# Tuning a nanobody against a CooT family nickel-binding protein

The target, a CooT family nickel-binding protein from Desulfurococcaceae: MCVVRVAVRGRDNYWRYTLYLWLLEVKSVLEHELGEPLEIAVLDGDSEYPELIVEGKVVGEGIPGEEGYLIEILKKALLRIRSSEKAE

The starting nanobody: QVQLVESGGGLVQAGDSLRLSCAASGLTPRVLGMGWFRQAPGREREFVASIFLTPEKTYGTDSVKGRFAISRDNAKNTMYLQMNSLKPEDTAVYYCAALQILRGGSARRYWGQGTQVTVSS

Predicted structure:
């Protein structure tokens, strides 16, 4: 069983911490839906708005809006990444 | 339902202090933190300062660092913004905000009605 690696990268500010807390809040739900454990990391970077990183690839910048559904964003990103790796 | 009511705004002169209050009701354990945003005429709403609850952690935007201090009175469910050494550039409508995680894992930010702060030179 592989660990799904998710990170938030950016300056140490309100925006990075908010996205990190959001990830922690959805962690168990996402692990259940995927059937895989998640590992969440915080990385230092220069951007004011954080980058969302899944399996080493940047999949978004900023915090999802009021419509944003972090779980769906992560699931779609992971599926796209795994499909790309399979084709290579 | 989360409700936020700001108070403490007013007209002051440069160098003065003001203390803003935000009374909150309807908060749930899923509320991660509270904060202040501001909007000056013709500008977009911008982050000012925040306080997160567990563990307690505060942030402030660079332009107010060292001048504004955010705090919380847990017994009253009230958040405060102490604004010192006010400048004309601080003139704006100040909005209280709360961040809550909703059922299903989405996040929602709640807003108060705003309180006007005007700093004359």
């Amino acid at each position: 069983m592989c660990v799904v690696r998710v990170a938030v990268r950016g300056r140490d500010n309100y925006w990075r911490y908010t996205l990190y807390l959001w990830l922690l809040e959805v962690k168990s739900v996402l692990e259940h839906e995927l059937g895989e454990p998640l590992e969440i990391a915080v990385l230092d970077g220069d951007s004011e708005y954080p980058e969302l990183i899944v399996e080493g690839k940047v999949v978004g910048e900023g915090i999802p809006g009021e419509e944003g559904y972090l779980i769906e964003i992560l699931k779609k990103a992971l599926l796209r990444i795994r499909s790309s790796e399979k084709a290579e | 339902q989360v409700q936020l009511v700001e108070s403490g705004g007013g007209l002051v002169q440069a160098g003065d202090s003001l203390r803003l209050s935000c009374a909150a009701s309807g908060l749930t354990p899923r509320v991660l933190g509270m904060g202040w945003f501001r909007q000056a005429p013709g500008r977009e709403r911008e982050f000012v300062a925040s306080i997160f609850l567990t563990p307690e952690k505060t942030y402030g935007t660079d332009s107010v660092k060292g001048r504004f201090a955010i705090s919380r009175d847990n017994a009253k469910n009230t958040m405060y913004l102490q604004m010192n050494s006010l400048k004309p550039e601080d003139t704006a409508v100040y909005y209280c905000a709360a961040l809550q995680i909703l059922r299903g894992g989405s996040a929602r930010r709640y807003w108060g009605q705003g309180t006007q702060v005007t700093v004359s030179s």

The site is largely helical. One target helix presents Y14, W15, Y17, T18, L21 and W22, followed by E25, V26, V29 and E33. Beside it, a loop running from I63 to Y69 leads into another helix bearing I71, E72 and K75. Numbering is sequential along each chain and follows no antibody scheme.

At the start, binder F37, F47, S50, F52 and Y59 gather around target Y14. The binder's CDR3 reaches target W22 and Y69, and R30 in its CDR1 forms a salt bridge with target E25.

All structures and effects on binding described here are computational predictions, not measurements. Each round mutates the working design, the best so far, and is compared with it.

## Round 1: F52V and G104F

F52V in CDR2, together with G104F in CDR3, greatly reduces predicted binding. Binder F52 lies against target Y14, Y17 and L21, while G104 only grazes target Y69 and I71. The variant has no reliable docked structure. Valine probably cannot cover the same hydrophobic patch, although the new ring at 104 may also interfere.

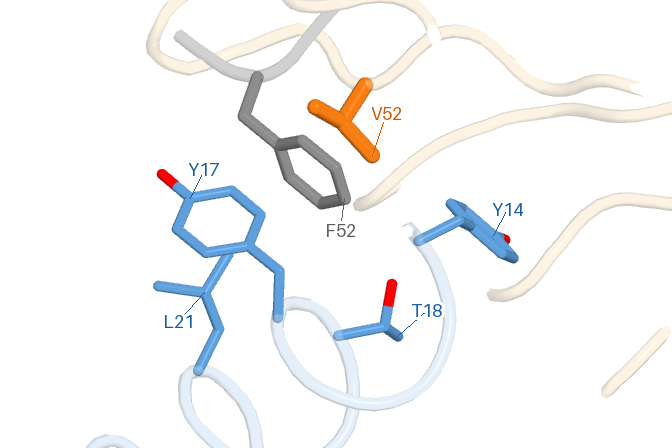
F52V beside target Y14, Y17, T18 and L21, with the old side chain gray, the new one orange and target residues blue. Throughout, dashed lines are the polar contacts of just the one model drawn; only those that persist from model to model count as bonds in the text.

## Round 2: S106R, A107L and R109W

With the CDR3 mutations S106R, A107L and R109W, computed binding goes up. Binder R106 adds a hydrogen bond to the existing contact with target Y69, and L107 takes over from alanine against target W22. Binder W109 keeps arginine's hydrogen bond to target Y14 and also meets target I63. Larger side chains may fill the space between helix and loop better, but their contributions cannot be separated. All three enter the working design.

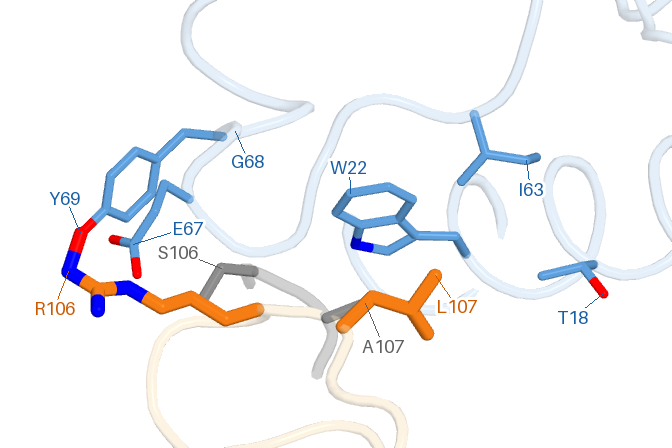
S106R and A107L with target T18, W22, I63, E67, G68 and Y69.

## Round 3: Y59F

Y59F in CDR2 leaves predicted binding essentially unchanged. Removing the hydroxyl costs the hydrogen bond and packing with target D12, but the ring still rests on target N13, Y14 and Y17. That exposed hydrogen bond seems dispensable, perhaps because water can replace it. The working design keeps Y59.

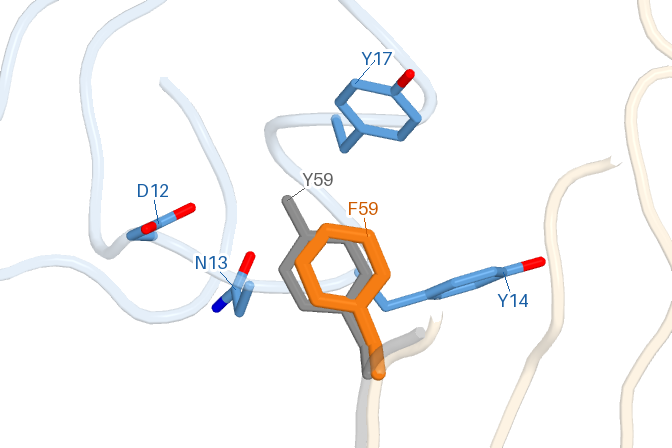
Y59F with target D12, N13, Y14 and Y17.

## Round 4: L32M, G105T and W109F

The variant combining L32M in CDR1 with G105T and W109F scores far below the working design, and its pose shifts. Binder M32 meets target L21 as leucine does. T105 preserves the backbone hydrogen bond to target W22 and adds packing on target V26 and I71. F109, which lacks the indole NH, trades target Y14 and I63 for E66. Either the smaller ring or crowding by threonine could be displacing the binder.

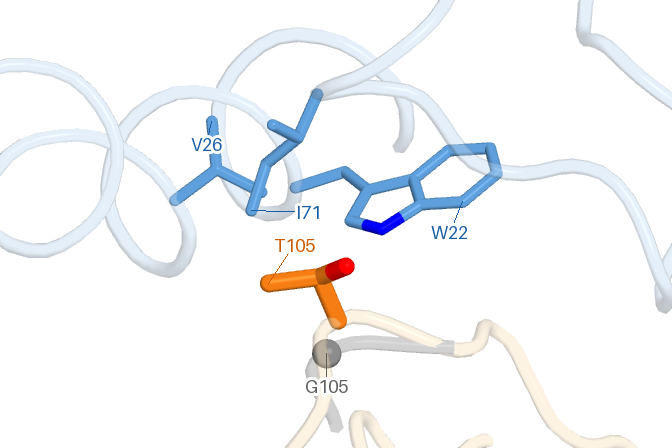
G105T with target W22, V26 and I71.

## Round 5: G104R and G105A

G104R with G105A gives a better predicted binder. Where glycine makes no lasting contact, binder R104 forms salt bridges with target E33 and E72 and lies along I71, despite the like charge of target K75 nearby. Binder A105 keeps the backbone hydrogen bond to target W22 and sets its methyl against target E25 and V26. Binder L32 slips off target L21. Charge pairing and a snugger fit could both contribute, and both mutations are carried forward.

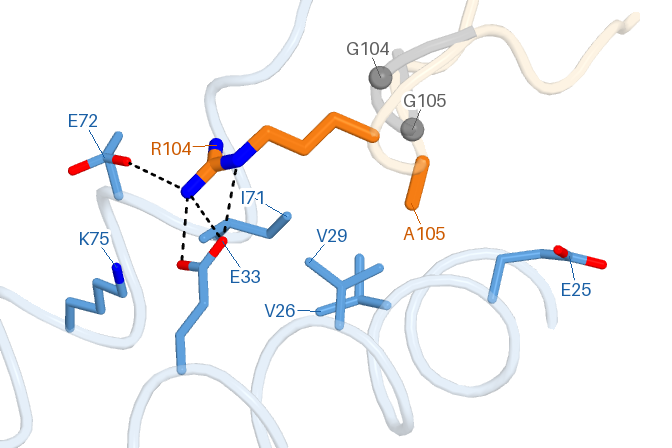
G104R and G105A with target E25, V26, V29, E33, I71, E72 and K75.

## Round 6: R30Q and I101Q

Computed binding falls steeply with R30Q and the CDR3 mutation I101Q. Both original residues engage target E25, R30 through charge and I101 through packing, and the variant cannot be placed with confidence. Neutral, polar glutamine is probably a poor substitute in one or both roles.

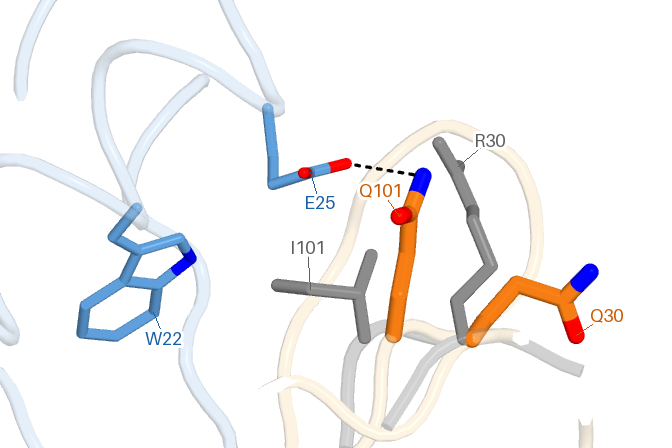
I101Q and R30Q with target W22 and E25.

## Round 7: Y59Q and R108F

Y59Q, paired with R108F in CDR3, is predicted to bind much more weakly. The pair removes the ring covering target N13, Y14 and Y17, along with binder R108's salt bridge to target E67. No dependable pose emerges. Since Y59F is tolerated, any damage at 59 more likely comes from losing the ring than the hydroxyl.

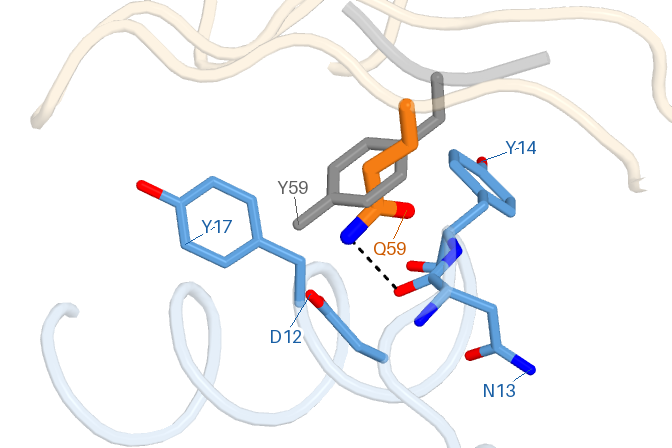
Y59Q with target D12, N13, Y14 and Y17.

## Round 8: G33N

G33N in CDR1 improves predicted binding. Glycine has no consistent partner, whereas binder N33 hydrogen-bonds to target Y14 and T18 and packs against Y14. A short amide, able to donate and accept, appears well suited to these hydroxyls.

The surroundings adjust too. Binder L32, F52 and I101 gain contact with target L21, T18 and W22, respectively. Binder Y59 loses its hydrogen bond to target D12, and W109 gives up its hydrogen bond to target Y14 and its packing on T18. N33 joins the working design.

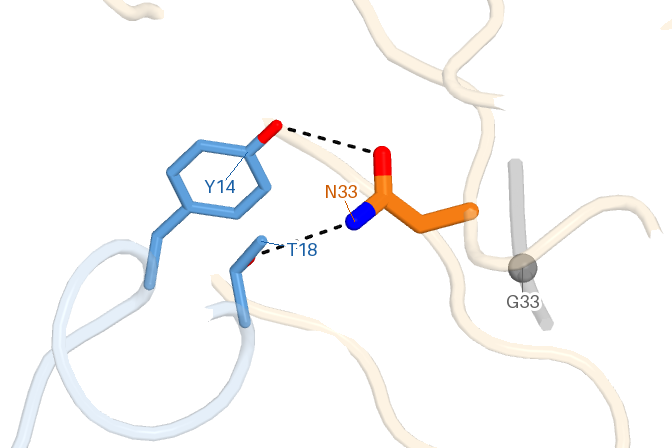
G33N with target Y14 and T18.

## Round 9: R104G, L107A and W109Y

R104G, L107A and W109Y together make a poorer predicted binder. The salt bridges from binder 104 vanish, and A107 still touches target W22 but loses the backbone hydrogen bond to target G68. In the working design, W109 packs on target Y14, W15, I63, G65 and E66 and hydrogen-bonds to the backbone of P64 and E66. Tyrosine offers only a hydrogen bond to target Y14, which binder N33 stops making. The weakened hold on the target loop may contribute alongside the lost charge.

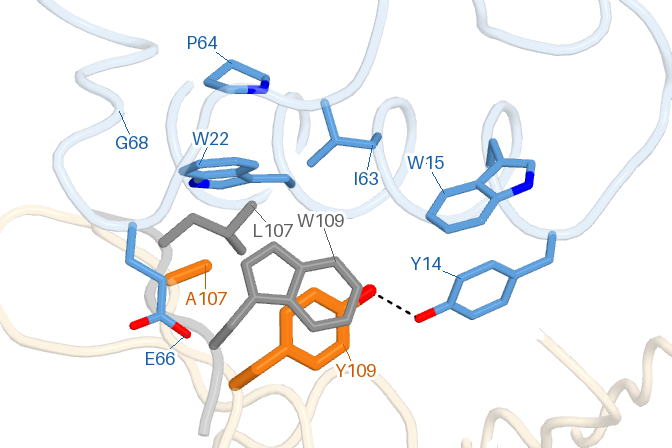
W109Y and L107A with target Y14, W15, W22, I63, P64, E66 and G68.

## Round 10: Y59T, R104F and L107R

Predicted binding is sharply reduced by Y59T, R104F and L107R. The mutations remove the ring beside target Y17, withdraw the partner of target E33 and E72, and put a charge where leucine meets target W22. Any of these could matter, and the predicted pose is too uncertain to tell which.

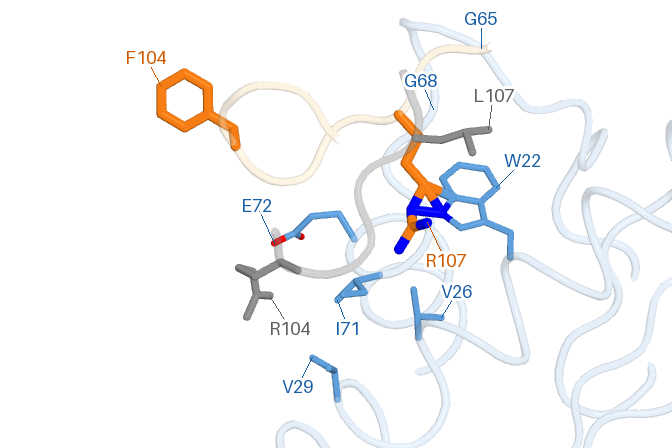
L107R and R104F with target W22, V26, V29, G65, G68, I71 and E72.

## Round 11: S50K and R108M

S50K in CDR2, combined with R108M, scores far below the working design. Binder S50 sits against target Y14, where a long, charged lysine may not fit, and methionine cannot replace R108's salt bridge to target E67. With no trustworthy complex, both explanations remain open.

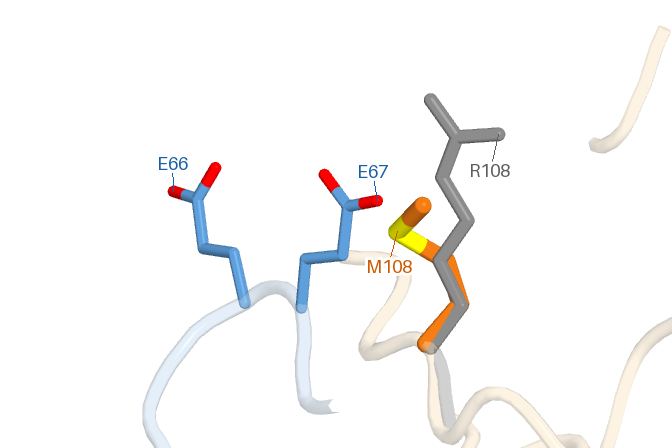
R108M with target E66 and E67.

## Round 12: L99M

With L99M in CDR3, computed binding stays about level. Leucine only brushes target Y14 and T18. Methionine packs on T18, but binder W109 loses its contact with target Y14, so the changes may offset each other. L99 is retained.

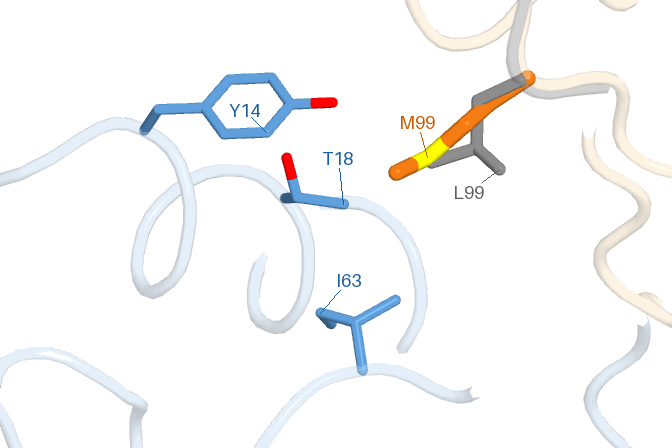
L99M with target Y14, T18 and I63.

## Round 13: R30S and F52R

R30S with F52R is a much poorer predicted binder. Serine cannot form the salt bridge to target E25, and arginine replaces the ring seated among target Y14, Y17, T18 and L21. The variant finds no convincing pose. As in round 1, losing F52 is a plausible cause, though again it does not change alone.

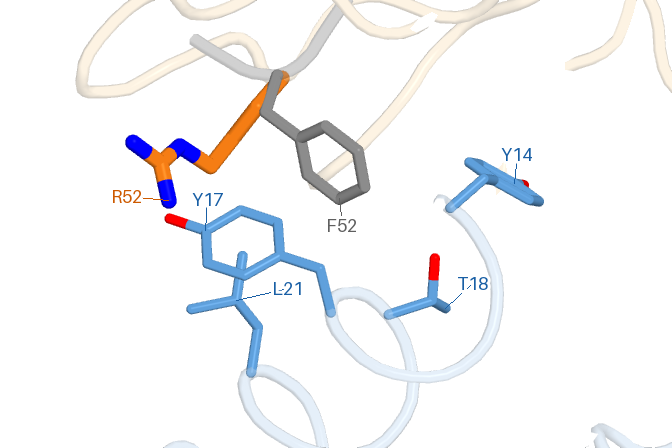
F52R, with the variant laid onto the earlier design's pose, beside target Y14, Y17, T18 and L21.

## Round 14: R104G

R104G on its own lowers computed binding. The salt bridges to target E33 and E72 disappear, leaving glycine in faint contact with target Y69 and I71. Binder A105 and R108 also stop packing on target E25 and E67, respectively, and new contacts from binder F47 and R106 do not compensate. This isolates the value of arginine at 104, probably both as a charge partner and as a brace for CDR3.

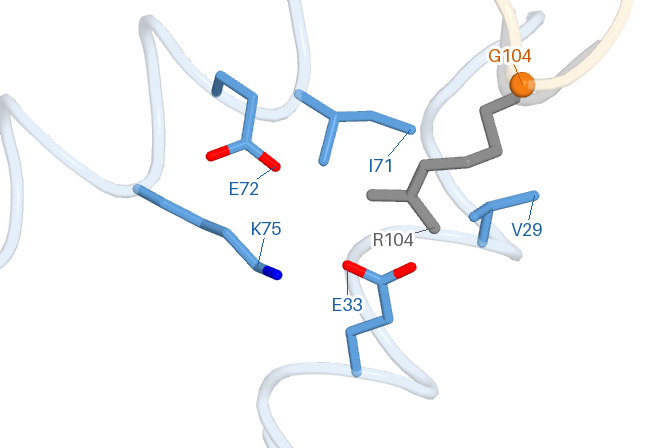
R104G with target V29, E33, I71, E72 and K75.

## Round 15: N33K, A105V and R108F

N33K, A105V and R108F bring a large drop in predicted binding, and the docking becomes unreliable. Lysine replaces the amide bonded to target Y14 and T18, valine adds bulk against target E25 and V26, and phenylalanine removes the charge facing target E67. Like threonine in round 4, valine branches close to the backbone and may crowd the helix, although neither is tested alone.

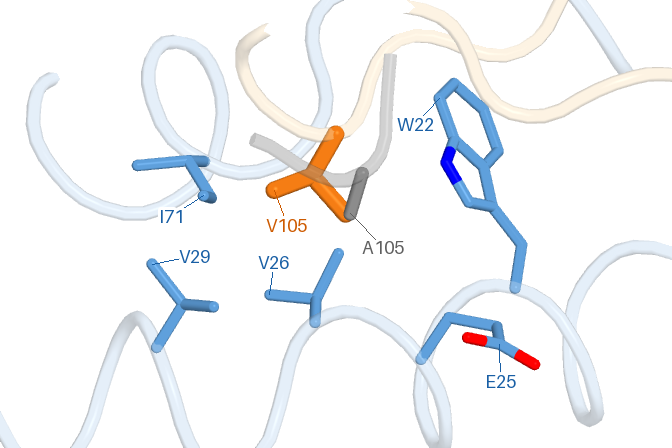
A105V, with the variant laid onto the earlier design's pose, beside target W22, E25, V26, V29 and I71.

## Round 16: I101V, R106G and W109Y

The variant with I101V, R106G and W109Y is predicted to bind more weakly. Binder V101 reaches target E25 but no longer W22, and G106 loses the packing on target Y69. Y109 again exchanges tryptophan's loop contacts for a hydrogen bond to target Y14, while binder N33 loses its own. Binder L107's hydrogen bond to target G68 also goes. The smaller side chains seem to loosen CDR3 as a whole.

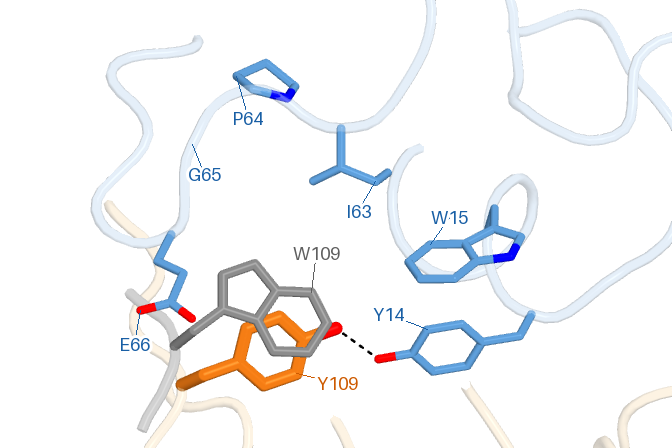
W109Y with target Y14, W15, I63, P64, G65 and E66.

## Round 17: N33D, I101M and L107I

Computed binding goes down with N33D, I101M and L107I. Binder D33 hydrogen-bonds to target Y14 but not T18, possibly because aspartate lacks the amide's donor. M101 preserves the contacts with target W22 and E25. I107 stays on target W22 but loses the backbone hydrogen bond to G68, and binder W109 leaves target W15. Even conservative substitutions, taken together, appear to disturb the fit.

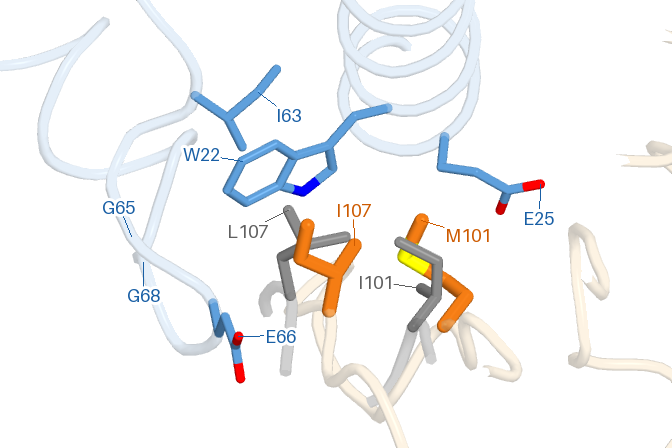
L107I and I101M with target W22, E25, I63, G65, E66 and G68.

## Round 18: R30S

R30S alone scores below the working design. The salt bridge to target E25 is lost, serine finds no stable partner, and a new bridge between binder D62 and target R11 does not make up the difference. The decline is milder than in round 13, which suggests that F52R adds substantially to the damage there.

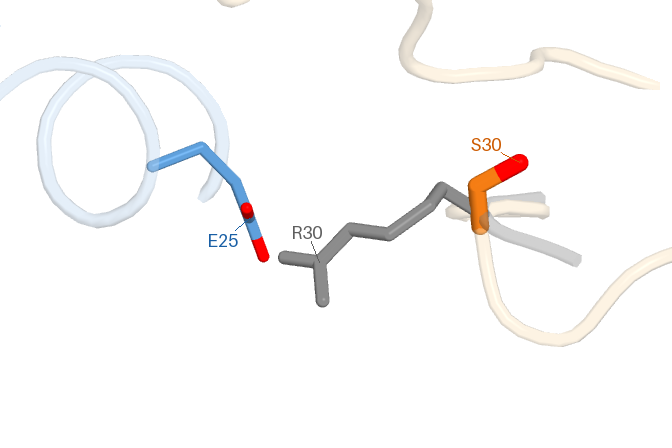
R30S with target E25.

## The resulting design

The best design comes from round 8 and carries G33N, G104R, G105A, S106R, A107L and R109W. It scores far above the starting nanobody, and its interface is predicted with confidence.

Its sequence: QVQLVESGGGLVQAGDSLRLSCAASGLTPRVLNMGWFRQAPGREREFVASIFLTPEKTYGTDSVKGRFAISRDNAKNTMYLQMNSLKPEDTAVYYCAALQILRRARLRWYWGQGTQVTVSS

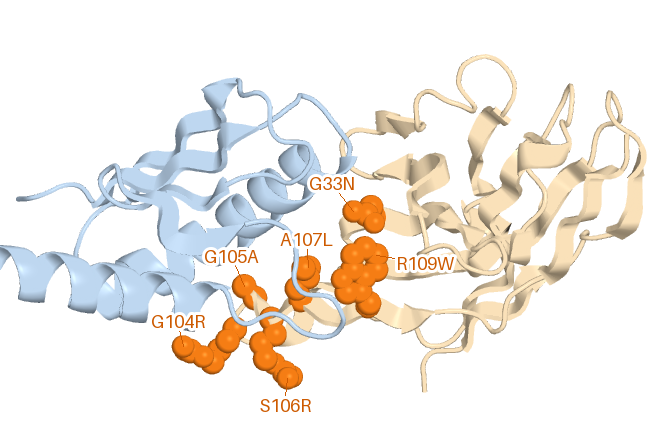
The whole final complex, with the target pale blue, the binder pale orange and side chains that differ from the start as orange spheres.

## What this target wants from a binder

The predictions favor a binder that covers the helix's aromatic face and pairs with the glutamates around it. Single mutations give the firmest support to three binder residues: R30 facing target E25, R104 facing target E33 and E72, and N33 bonding to target Y14 and T18.

The remaining preferences rest mostly on combined mutations. Around target Y14 and Y17, they favor phenylalanine at binder 52, a small residue at 50 and an aromatic ring at 59, with or without its hydroxyl. Around target W22, they favor isoleucine at binder 101, leucine at 107 and a compact alanine at 105. Along the target loop, they favor tryptophan at binder 109, arginine at 106 against target Y69 and arginine at 108 against target E67.

The predictions argue against removing the arginines that meet glutamates, shrinking W109, branching the side chain at 105, or placing long charged residues at 33, 50, 52 or 107. A new contact is not enough in itself: as L99M suggests, it may come at the expense of an existing one.